The target is a CBM20 domain-containing protein.

Target sequence: MPASGRRAGSVVTVIVAKYDVGFGNSLYIRGEGAGLSWDTSVLMKNVENDVWVWTTNEMTEGMVSFKFLINDSTEHWSSGDNLSASAGETTTVSPSF

Starting antibody Fv, numbered sequentially along each chain: VH: QVQLVQSGGGVVQPGRSLKLSCLASGYDFGITVTNWVKQRPGRGLEWIGRILQILDTIHYNQDFKDRFTISRDKSKNTLYLQMNSLRPEDTAVYYCARDEEGPIADWGQGTLVTVSS VL: DIQMTQSPSTLSASVGDRVTITCKASENIRNRLSWYQQKPGKAPKLLIYGASSLQTGVPSRFSGSGSGTDFTLTISSLQPDDFATYYCGQYYGYPRTFGQGTKVEVK

Here is the predicted structure of the unmutated complex.
Amino acid sequence: MPASGRRAGSVVTVIVAKYDVGFGNSLYIRGEGAGLSWDTSVLMKNVENDVWVWTTNEMTEGMVSFKFLINDSTEHWSSGDNLSASAGETTTVSPSF
Amino acid sequence: QVQLVQSGGGVVQPGRSLKLSCLASGYDFGITVTNWVKQRPGRGLEWIGRILQILDTIHYNQDFKDRFTISRDKSKNTLYLQMNSLRPEDTAVYYCARDEEGPIADWGQGTLVTVSS
Amino acid sequence: DIQMTQSPSTLSASVGDRVTITCKASENIRNRLSWYQQKPGKAPKLLIYGASSLQTGVPSRFSGSGSGTDFTLTISSLQPDDFATYYCGQYYGYPRTFGQGTKVEVK
């Protein structure tokens, strides 16, 4: 039973950040939509040295707005404008800091 | 709970081809790295290659690149190892195995391939 | 390619013994080293990741140490269930590579 990531009216939304934060460091995501918060970070999953992933199956439509933080430090936000990702899509970005 | 169920092995003659399957089940967004690993008796573990499913990118061990192809069917949540021009030294157990944020952590049960006249 | 060299290749031991297996990498792999246990007819089982972190469900008699190029797996008091072949593997670079294995067998 492929229970996770598929239900009537639900889709899997994926955000991929390509960035090598260096040994001992981690990438976090904050934002708005799908349970994200600008006040509370979510630790991203490090699937390869420079590949970080956040996923949700809570979105059926709409968008999330987001940015990244190194080591949950508000002094190390990704640069530039807020990024966006659409429900059901894989959004891949290469952030700068 | 992720499980990796393998199939497609058997006894084949040298020079023939064989396609191994690895079915992932349980909750899986297709965001993991999945590897193929060869084990000959007495030779230990030998990494064949991996697919990073979210980016649909494949990295091969150069020793296998000429004869072996990794592919997937996203709709069936299945990974494949296509093995061509098989030789007696390809006789081995073949594992598909998933990373858990770095190390290979979840292993399928293994598929025996025997290449014999 | 990063070569992984285990020693010894075979180790005879008795229940209760302290067992030490070493693994040497041909270049600095930081802490990106894992240890696996394999019994005949079964898939490898992850014991240790990050050189020293114990995988969930693995008994505490197993421990790992080291960083850089030199790594050690220790079984503090060998149990009957621990007779098996052990492999180190590196996940610092591609291709991923494994040590040749250490068979721990009954003395």
């Amino acid at each position: 039973m492929p229970a996770s990531g598929r239900r009537a009216g639900s889709v899997v939304t994926v955000i991929v950040a390509k960035y090598d934060v260096g040994f001992g460091n981690s990438l976090y995501i904050r934002g708005e939509g799908a349970g994200l918060s600008w006040d509370t970070s979510v630790l991203m999953k490090n699937v390869e040295n420079d590949v970080w992933v956040w996923t949700t199956n809570e979105m059926t439509e709409g968008m999330v707005s987001f940015k990244f933080l190194i080591n949950d430090s508000t002094e190390h936000w990704s640069s530039g404008d807020n990024l966006s990702a659409s429900a059901g899509e894989t959004t891949t970005v290469s952030p700068s800091f | 709970q992720v499980q990796l169920v393998q199939s497609g092995g058997g006894v084949v003659q040298p020079g023939r081809s064989l396609k191994l399957s690895c079915l992932a089940s349980g909750y899986d967004f297709g965001i993991t790295v999945t590897n193929w690993v060869k084990q000959r008796p007495g030779r230990g573990l030998e990494w064949i290659g991996r697919i990073l499913q979210i980016l649909d990118t494949i990295h091969y061990n150069q020793d296998f690149k000429d004869r072996f192809t990794i592919s997937r069917d996203k709709s069936k949540n299945t990974l494949y190892l296509q093995m061509n021009s098989l030789r007696p030294e390809d006789t081995a157990v073949y594992y598909c195995a998933r990373d858990e944020e770095g190390p290979i952590a979840d292993w399928g049960q293994g598929t025996l391939v025997t290449v014999s006249s | 390619d990063i070569q992984m060299t285990q020693s010894p290749s075979t180790l005879s031991a008795s229940v209760g013994d302290r067992v030490t297996i070493t693994c040497k990498a041909s270049e600095n792999i930081r802490n990106r080293l894992s240890w696996y246990q394999q019994k005949p007819g079964k898939a490898p089982k992850l014991l240790i990741y990050g050189a020293s972190s114990l995988q969930t469900g693995v008994p505490s008699r197993f421990s790992g140490s080291g960083s850089g190029t030199d790594f050690t797996l220790t079984i503090s008091s060998l149990q009957p269930d621990d007779f098996a072949t052990y492999y180190c593997g590196q996940y610092y670079g591609y291709p991923r590579t494994f040590g040749q294995g250490t068979k721990v067998e009954v003395k």

All structures and outcomes here were computed, and none was measured experimentally.

## Mutant 1: heavy-chain D99S

Heavy-chain D99, in CDR-H3, only grazed target V47. Here was the deal with D99S: it was predicted to bind worse than the starting design, which remained the running best. The mutant could not be placed reliably on the target, so contacts offered no explanation.

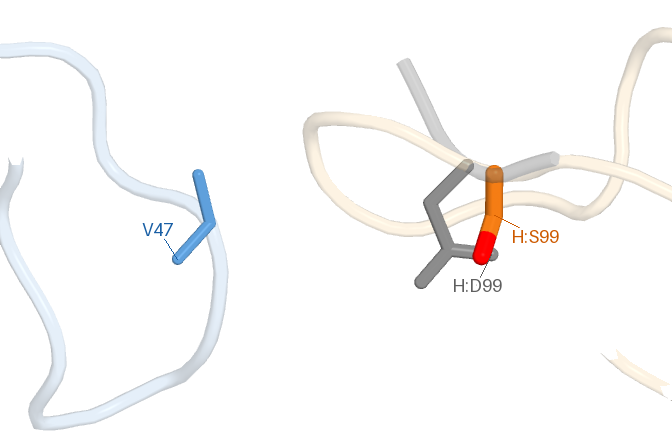
Heavy-chain D99S near target V47, with the old side chain gray, the new one orange and target residues blue. Throughout, dashed lines are the polar contacts of just the one model drawn; a bond that most other predictions lack is treated as absent in the text.

## Mutant 2: heavy-chain I54V

Heavy-chain I54, in CDR-H2, rested against target strand residues V14, V16 and T90. When introduced, I54V improved predicted binding and was carried forward. Valine only brushed those residues and target V53, while heavy-chain V33 lost its packing against target E48. A smaller side chain that stayed hydrophobic may have fitted this valine-rich surface more comfortably.

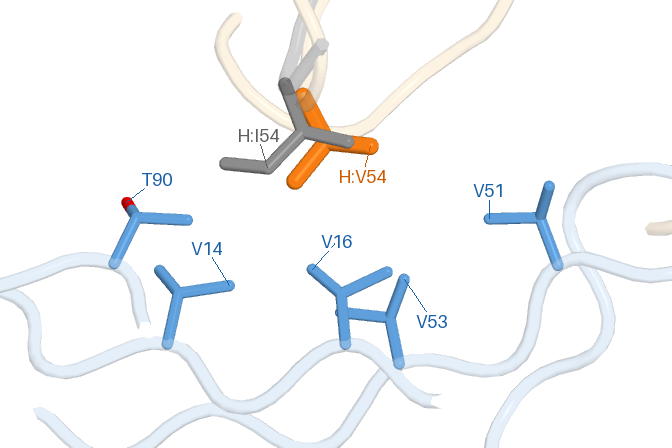
Heavy-chain I54V with target V14, V16, V51, V53 and T90.

## Mutant 3: heavy-chain E101G

Heavy-chain E101, in CDR-H3, lay against target K45 and hydrogen-bonded to the backbone of target N46. The model suggested that E101G left affinity far lower, and it was dropped. Glycine skimmed target N46 and V47, and the pose shifted. Heavy-chain L52 gained packing against target V47 and E48, but other contacts with target T55, F23 and E48 disappeared. The glutamate probably helped hold this design in position.

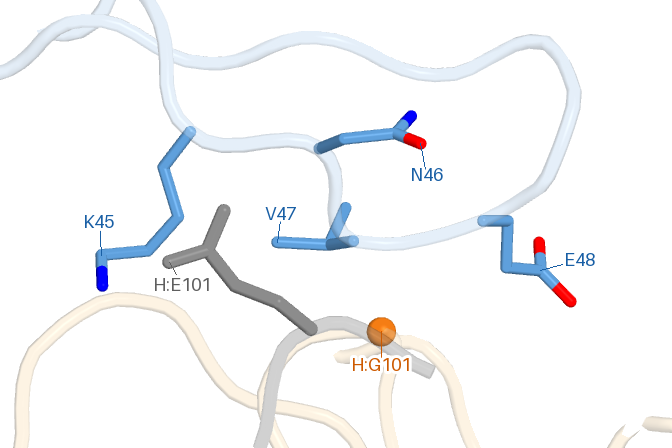
Heavy-chain E101G with target K45, N46, V47 and E48.

## Mutant 4: heavy-chain D99T

D99T put threonine where heavy-chain D99 lightly touched target V47. With the running best as the baseline, it lowered predicted affinity and was not kept. Threonine made no lasting target contact, and heavy-chain E101 lost its hydrogen bond to target N46, suggesting an indirect effect through the shape of CDR-H3.

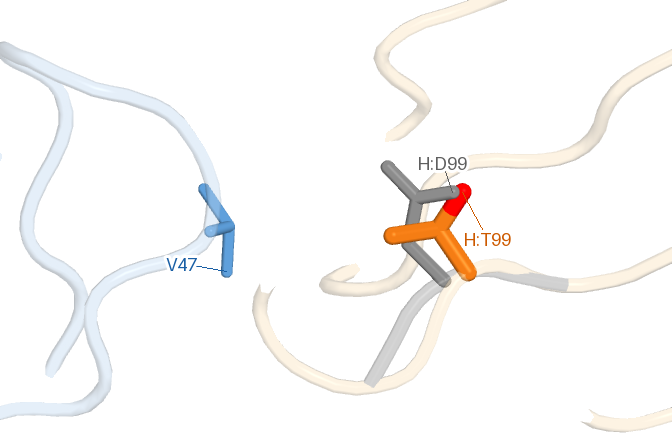
Heavy-chain D99T near target V47.

## Mutant 5: heavy-chain T57E/light-chain R30S

Heavy-chain T57, in CDR-H2, had no consistent target contact, while light-chain R30, in CDR-L1, leaned on target loop residue F23. The T57E/R30S mutant was predicted to bind better and became the running best.

Heavy-chain E57 found no steady partner in this model, and light-chain S30 only grazed target F23. Nearby, however, light-chain R32 gained a salt bridge to target D20 and packing against target N49. Heavy-chain V33 regained target E48, while heavy-chain E101 lost its contacts with target K45 and N46. The new light-chain grip may have driven the gain, but neither mutation could be credited alone.

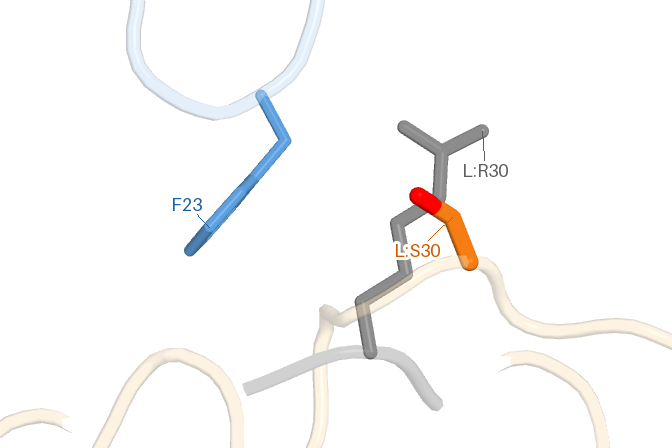
Light-chain R30S beside target F23.

## Mutant 6: heavy-chain L52F

Heavy-chain L52, in CDR-H2, sat against target E48 and V51. Introducing L52F severely impaired predicted binding, so leucine stayed. Phenylalanine packed against target V47 and V51, and the heavy chain gained contacts with target V14 and K45. However, light-chain R32 lost target D20 and N49, and light-chain Y91 lost its backbone hydrogen bond to that same asparagine. The bulkier ring may have levered the light chain away.

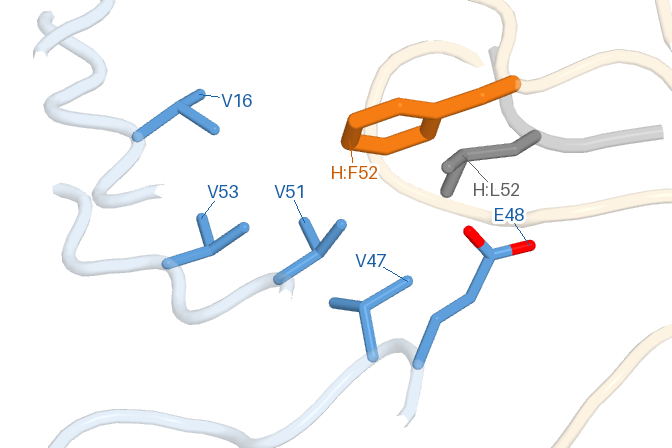
Heavy-chain L52F with target V16, V47, E48, V51 and V53.

## Mutant 7: heavy-chain D99S

D99S returned in the updated background, where heavy-chain D99 still grazed target V47. The model suggested that it left affinity higher, and it joined the running best. Serine made no steady target contact. Heavy-chain E101 gained packing against target N46, while light-chain R32 and Y92 lost hydrogen bonds to target N49 and light-chain Y94 lost packing against target E48. These contacts did not explain the gain, and the reversal from the first mutant pointed to a dependence on the intervening mutations.

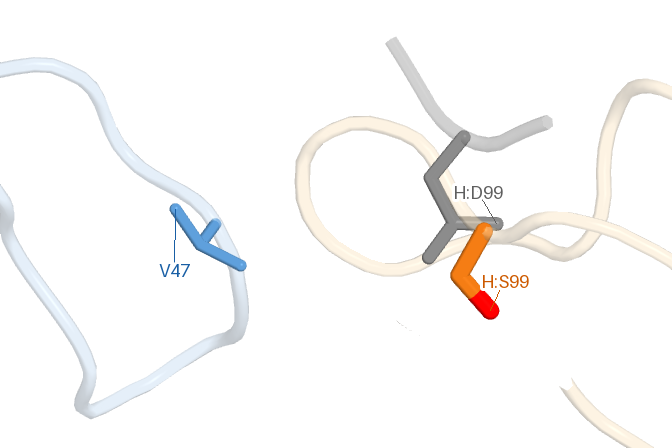
Heavy-chain D99S near target V47.

## Mutant 8: heavy-chain E101G

Heavy-chain E101 now packed against target N46. Relative to the running best, E101G kept predicted affinity near baseline and was not adopted. Glycine formed backbone-to-backbone hydrogen bonds with target N46 and V47. These may have compensated for the missing side chain, in a design now also held by light-chain R32.

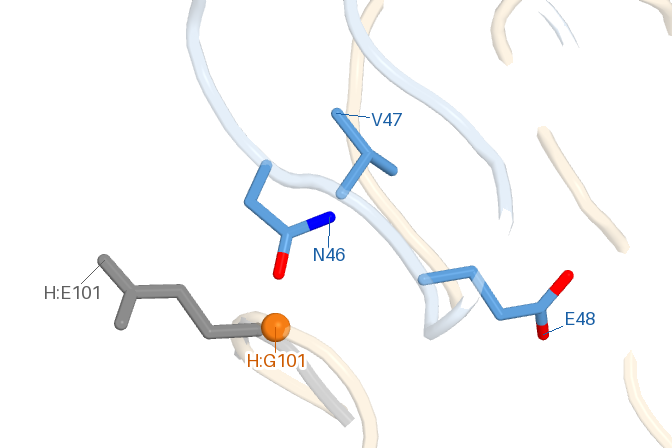
Heavy-chain E101G with target N46, V47 and E48.

## Mutant 9: light-chain N31G

Light-chain N31, in CDR-L1, rested on target F23. The N31G mutant was predicted to bind worse and was set aside. Glycine hardly reached the ring, so lost packing was the likely cost, perhaps along with a floppier loop.

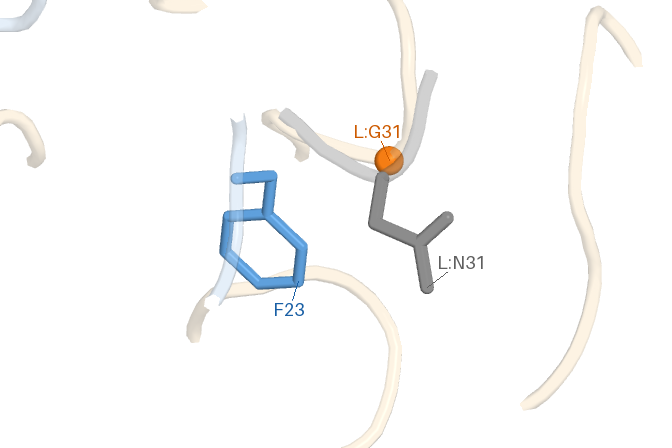
Light-chain N31G beside target F23.

## Mutant 10: heavy-chain L52G

Heavy-chain L52 packed against target V51 in the running best. When introduced, L52G sharply impaired predicted binding and was discarded. No reliable pose emerged. Taken with L52F, this suggested a site needing hydrophobic bulk of about leucine's size and shape.

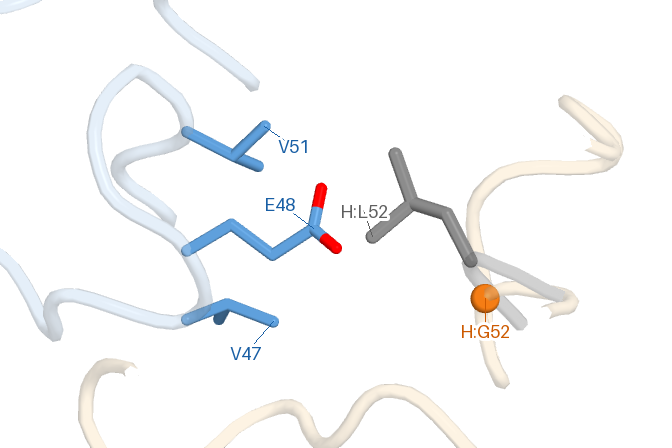
Heavy-chain L52G laid onto the earlier design's pose, with target V47, E48 and V51.

## Mutant 11: heavy-chain E101G/light-chain Y94F

Heavy-chain E101 lay against target N46, and light-chain Y94, in CDR-L3, hydrogen-bonded to target E48. The model suggested that E101G/Y94F left affinity about where it was, so the running best stood. Glycine skimmed target N46 through N49, and phenylalanine, lacking the hydroxyl, only brushed target E48. Light-chain R96 gained a salt bridge to that glutamate, possibly offsetting the lost hydrogen bond.

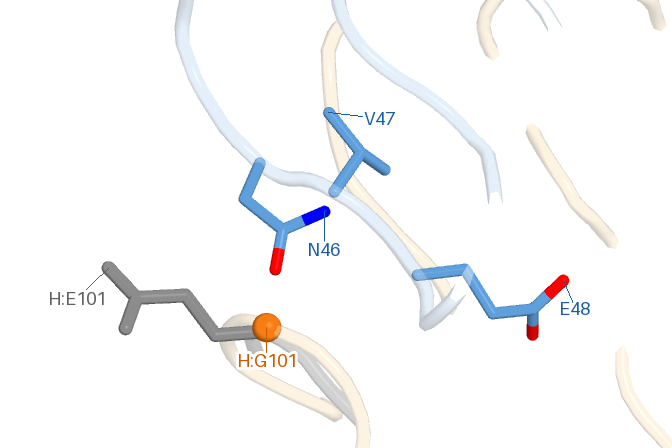
Heavy-chain E101G with target N46, V47 and E48.

## Mutant 12: heavy-chain V54S

Heavy-chain V54 nestled against target V16. Compared with the running best, V54S greatly lowered predicted affinity, and valine was retained. The mutant's placement was too uncertain to read contacts from. Serine was probably too small and polar for a patch that had accepted isoleucine and preferred valine.

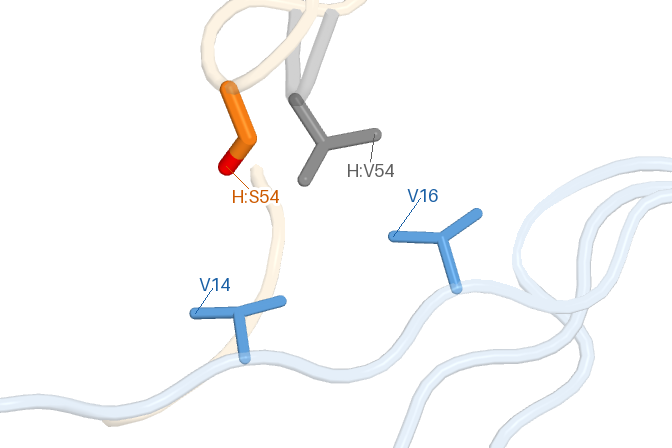
Heavy-chain V54S with target V14 and V16.

## Mutant 13: light-chain N31G/R32Y

Light-chain N31 contacted target F23, while light-chain R32 formed a salt bridge with target D20 and lay against target N49. The N31G/R32Y mutant was expected to bind worse and was not kept.

Glycine grazed target F23, while tyrosine hydrogen-bonded to that residue's backbone and packed against it and target N49. Light-chain Y92 gained a backbone hydrogen bond to target N49, but the salt bridge was gone, and heavy-chain E101 lost target N46. Losing the charge pair may have hurt, although N31G alone had already been unfavorable.

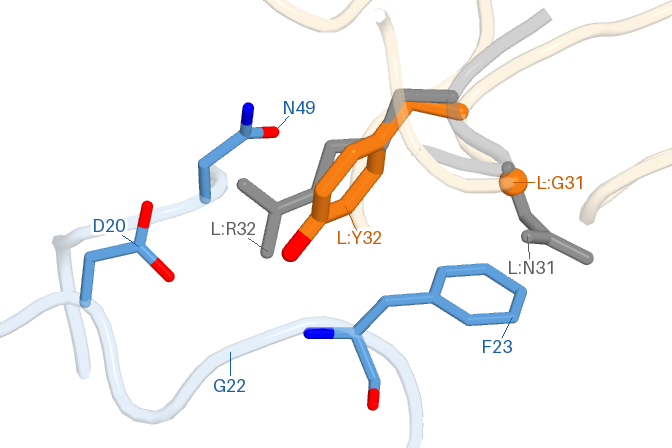
Light-chain N31G/R32Y with target D20, G22, F23 and N49.

## Mutant 14: light-chain Y92K

Light-chain Y92, in CDR-L3, made only glancing contact with target N49. Introducing Y92K had essentially no effect on predicted binding, and tyrosine stayed. Lysine touched the same residue just as lightly, its charge apparently finding no partner.

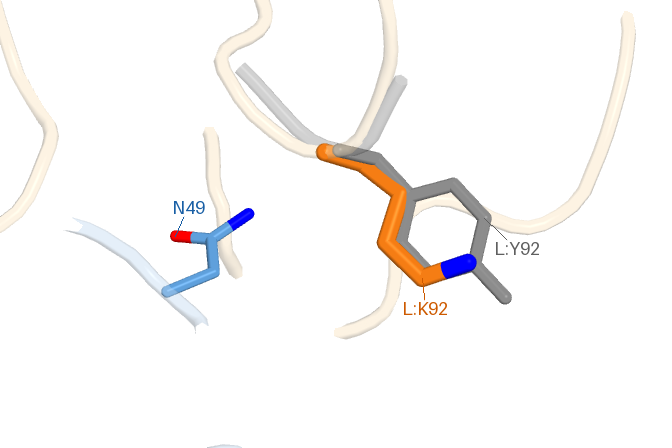
Light-chain Y92K near target N49.

## Mutant 15: light-chain Y92F

Y92F removed the hydroxyl from light-chain Y92, which brushed target N49. The model suggested that affinity stayed roughly level, and the running best was unchanged. Phenylalanine kept the same faint contact, so this side chain seemed to contribute little.

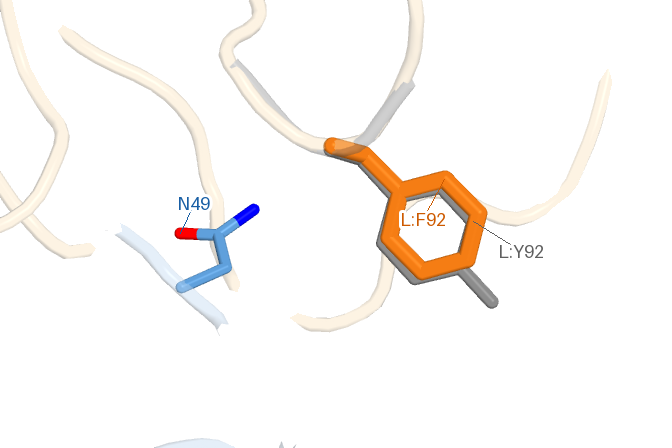
Light-chain Y92F near target N49.

## Mutant 16: heavy-chain E101N/light-chain Y94L

Heavy-chain E101 rested on target N46, and light-chain Y94 hydrogen-bonded to target E48. Against the running best, E101N/Y94L steeply lowered predicted affinity and was rejected.

Asparagine still packed against target N46, but leucine made no lasting contact. Heavy-chain V33 and V54 lost target E48 and V16, respectively, though heavy-chain L55 gained packing against target K18 and light-chain R96 formed a salt bridge with target E48. Since E101G/Y94F had been tolerated, losing the aromatic ring was a plausible cause, but neither mutation was tested alone.

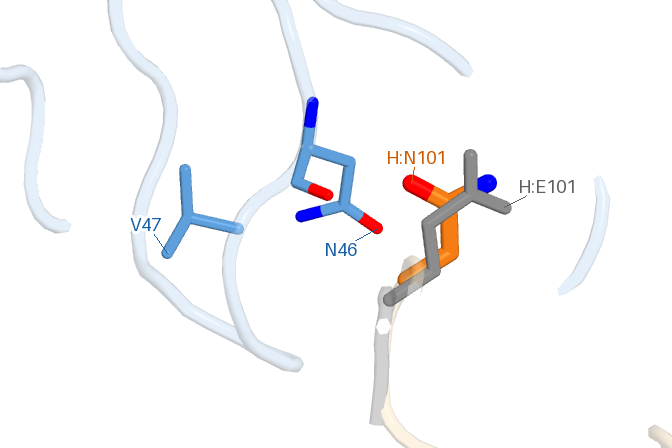
Heavy-chain E101N with target N46 and V47.

## The overall best

The best design carried heavy-chain I54V/T57E/D99S and light-chain R30S, and was predicted to bind far better than the start. Its confidently modelled interface included a salt bridge from heavy-chain E57 to target K18, not seen when that mutation first entered.

Final sequence: VH: QVQLVQSGGGVVQPGRSLKLSCLASGYDFGITVTNWVKQRPGRGLEWIGRILQVLDEIHYNQDFKDRFTISRDKSKNTLYLQMNSLRPEDTAVYYCARSEEGPIADWGQGTLVTVSS VL: DIQMTQSPSTLSASVGDRVTITCKASENISNRLSWYQQKPGKAPKLLIYGASSLQTGVPSRFSGSGSGTDFTLTISSLQPDDFATYYCGQYYGYPRTFGQGTKVEVK

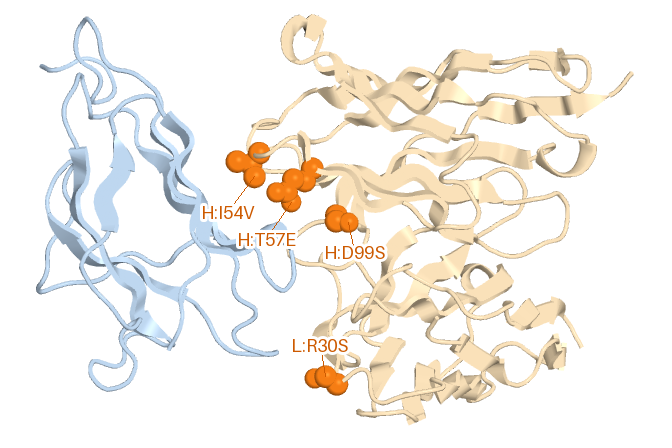
The final complex, with the target pale blue, the binder pale orange and side chains that differ from the start as orange spheres.

## What this target wanted

Against the target's valine-rich strands, the predictions favored closely fitted aliphatic side chains: leucine at heavy-chain 52 on target V51, and valine at heavy-chain 54 on target V16. Light-chain N31 supplied useful packing against target F23. The favored design also paired heavy-chain R50 with target E48, heavy-chain E57 with target K18, and light-chain R32 with target D20, though no salt bridge was tested in isolation. An aromatic ring seemed preferable at light-chain 94, beside target E48.

Light-chain 92 tolerated both substitutions, whereas heavy-chain 99 and 101 depended on background and would merit retesting after other changes. The predictions argued against glycine at light-chain 31 and, most strongly, against phenylalanine or glycine at heavy-chain 52 and a small polar side chain at heavy-chain 54.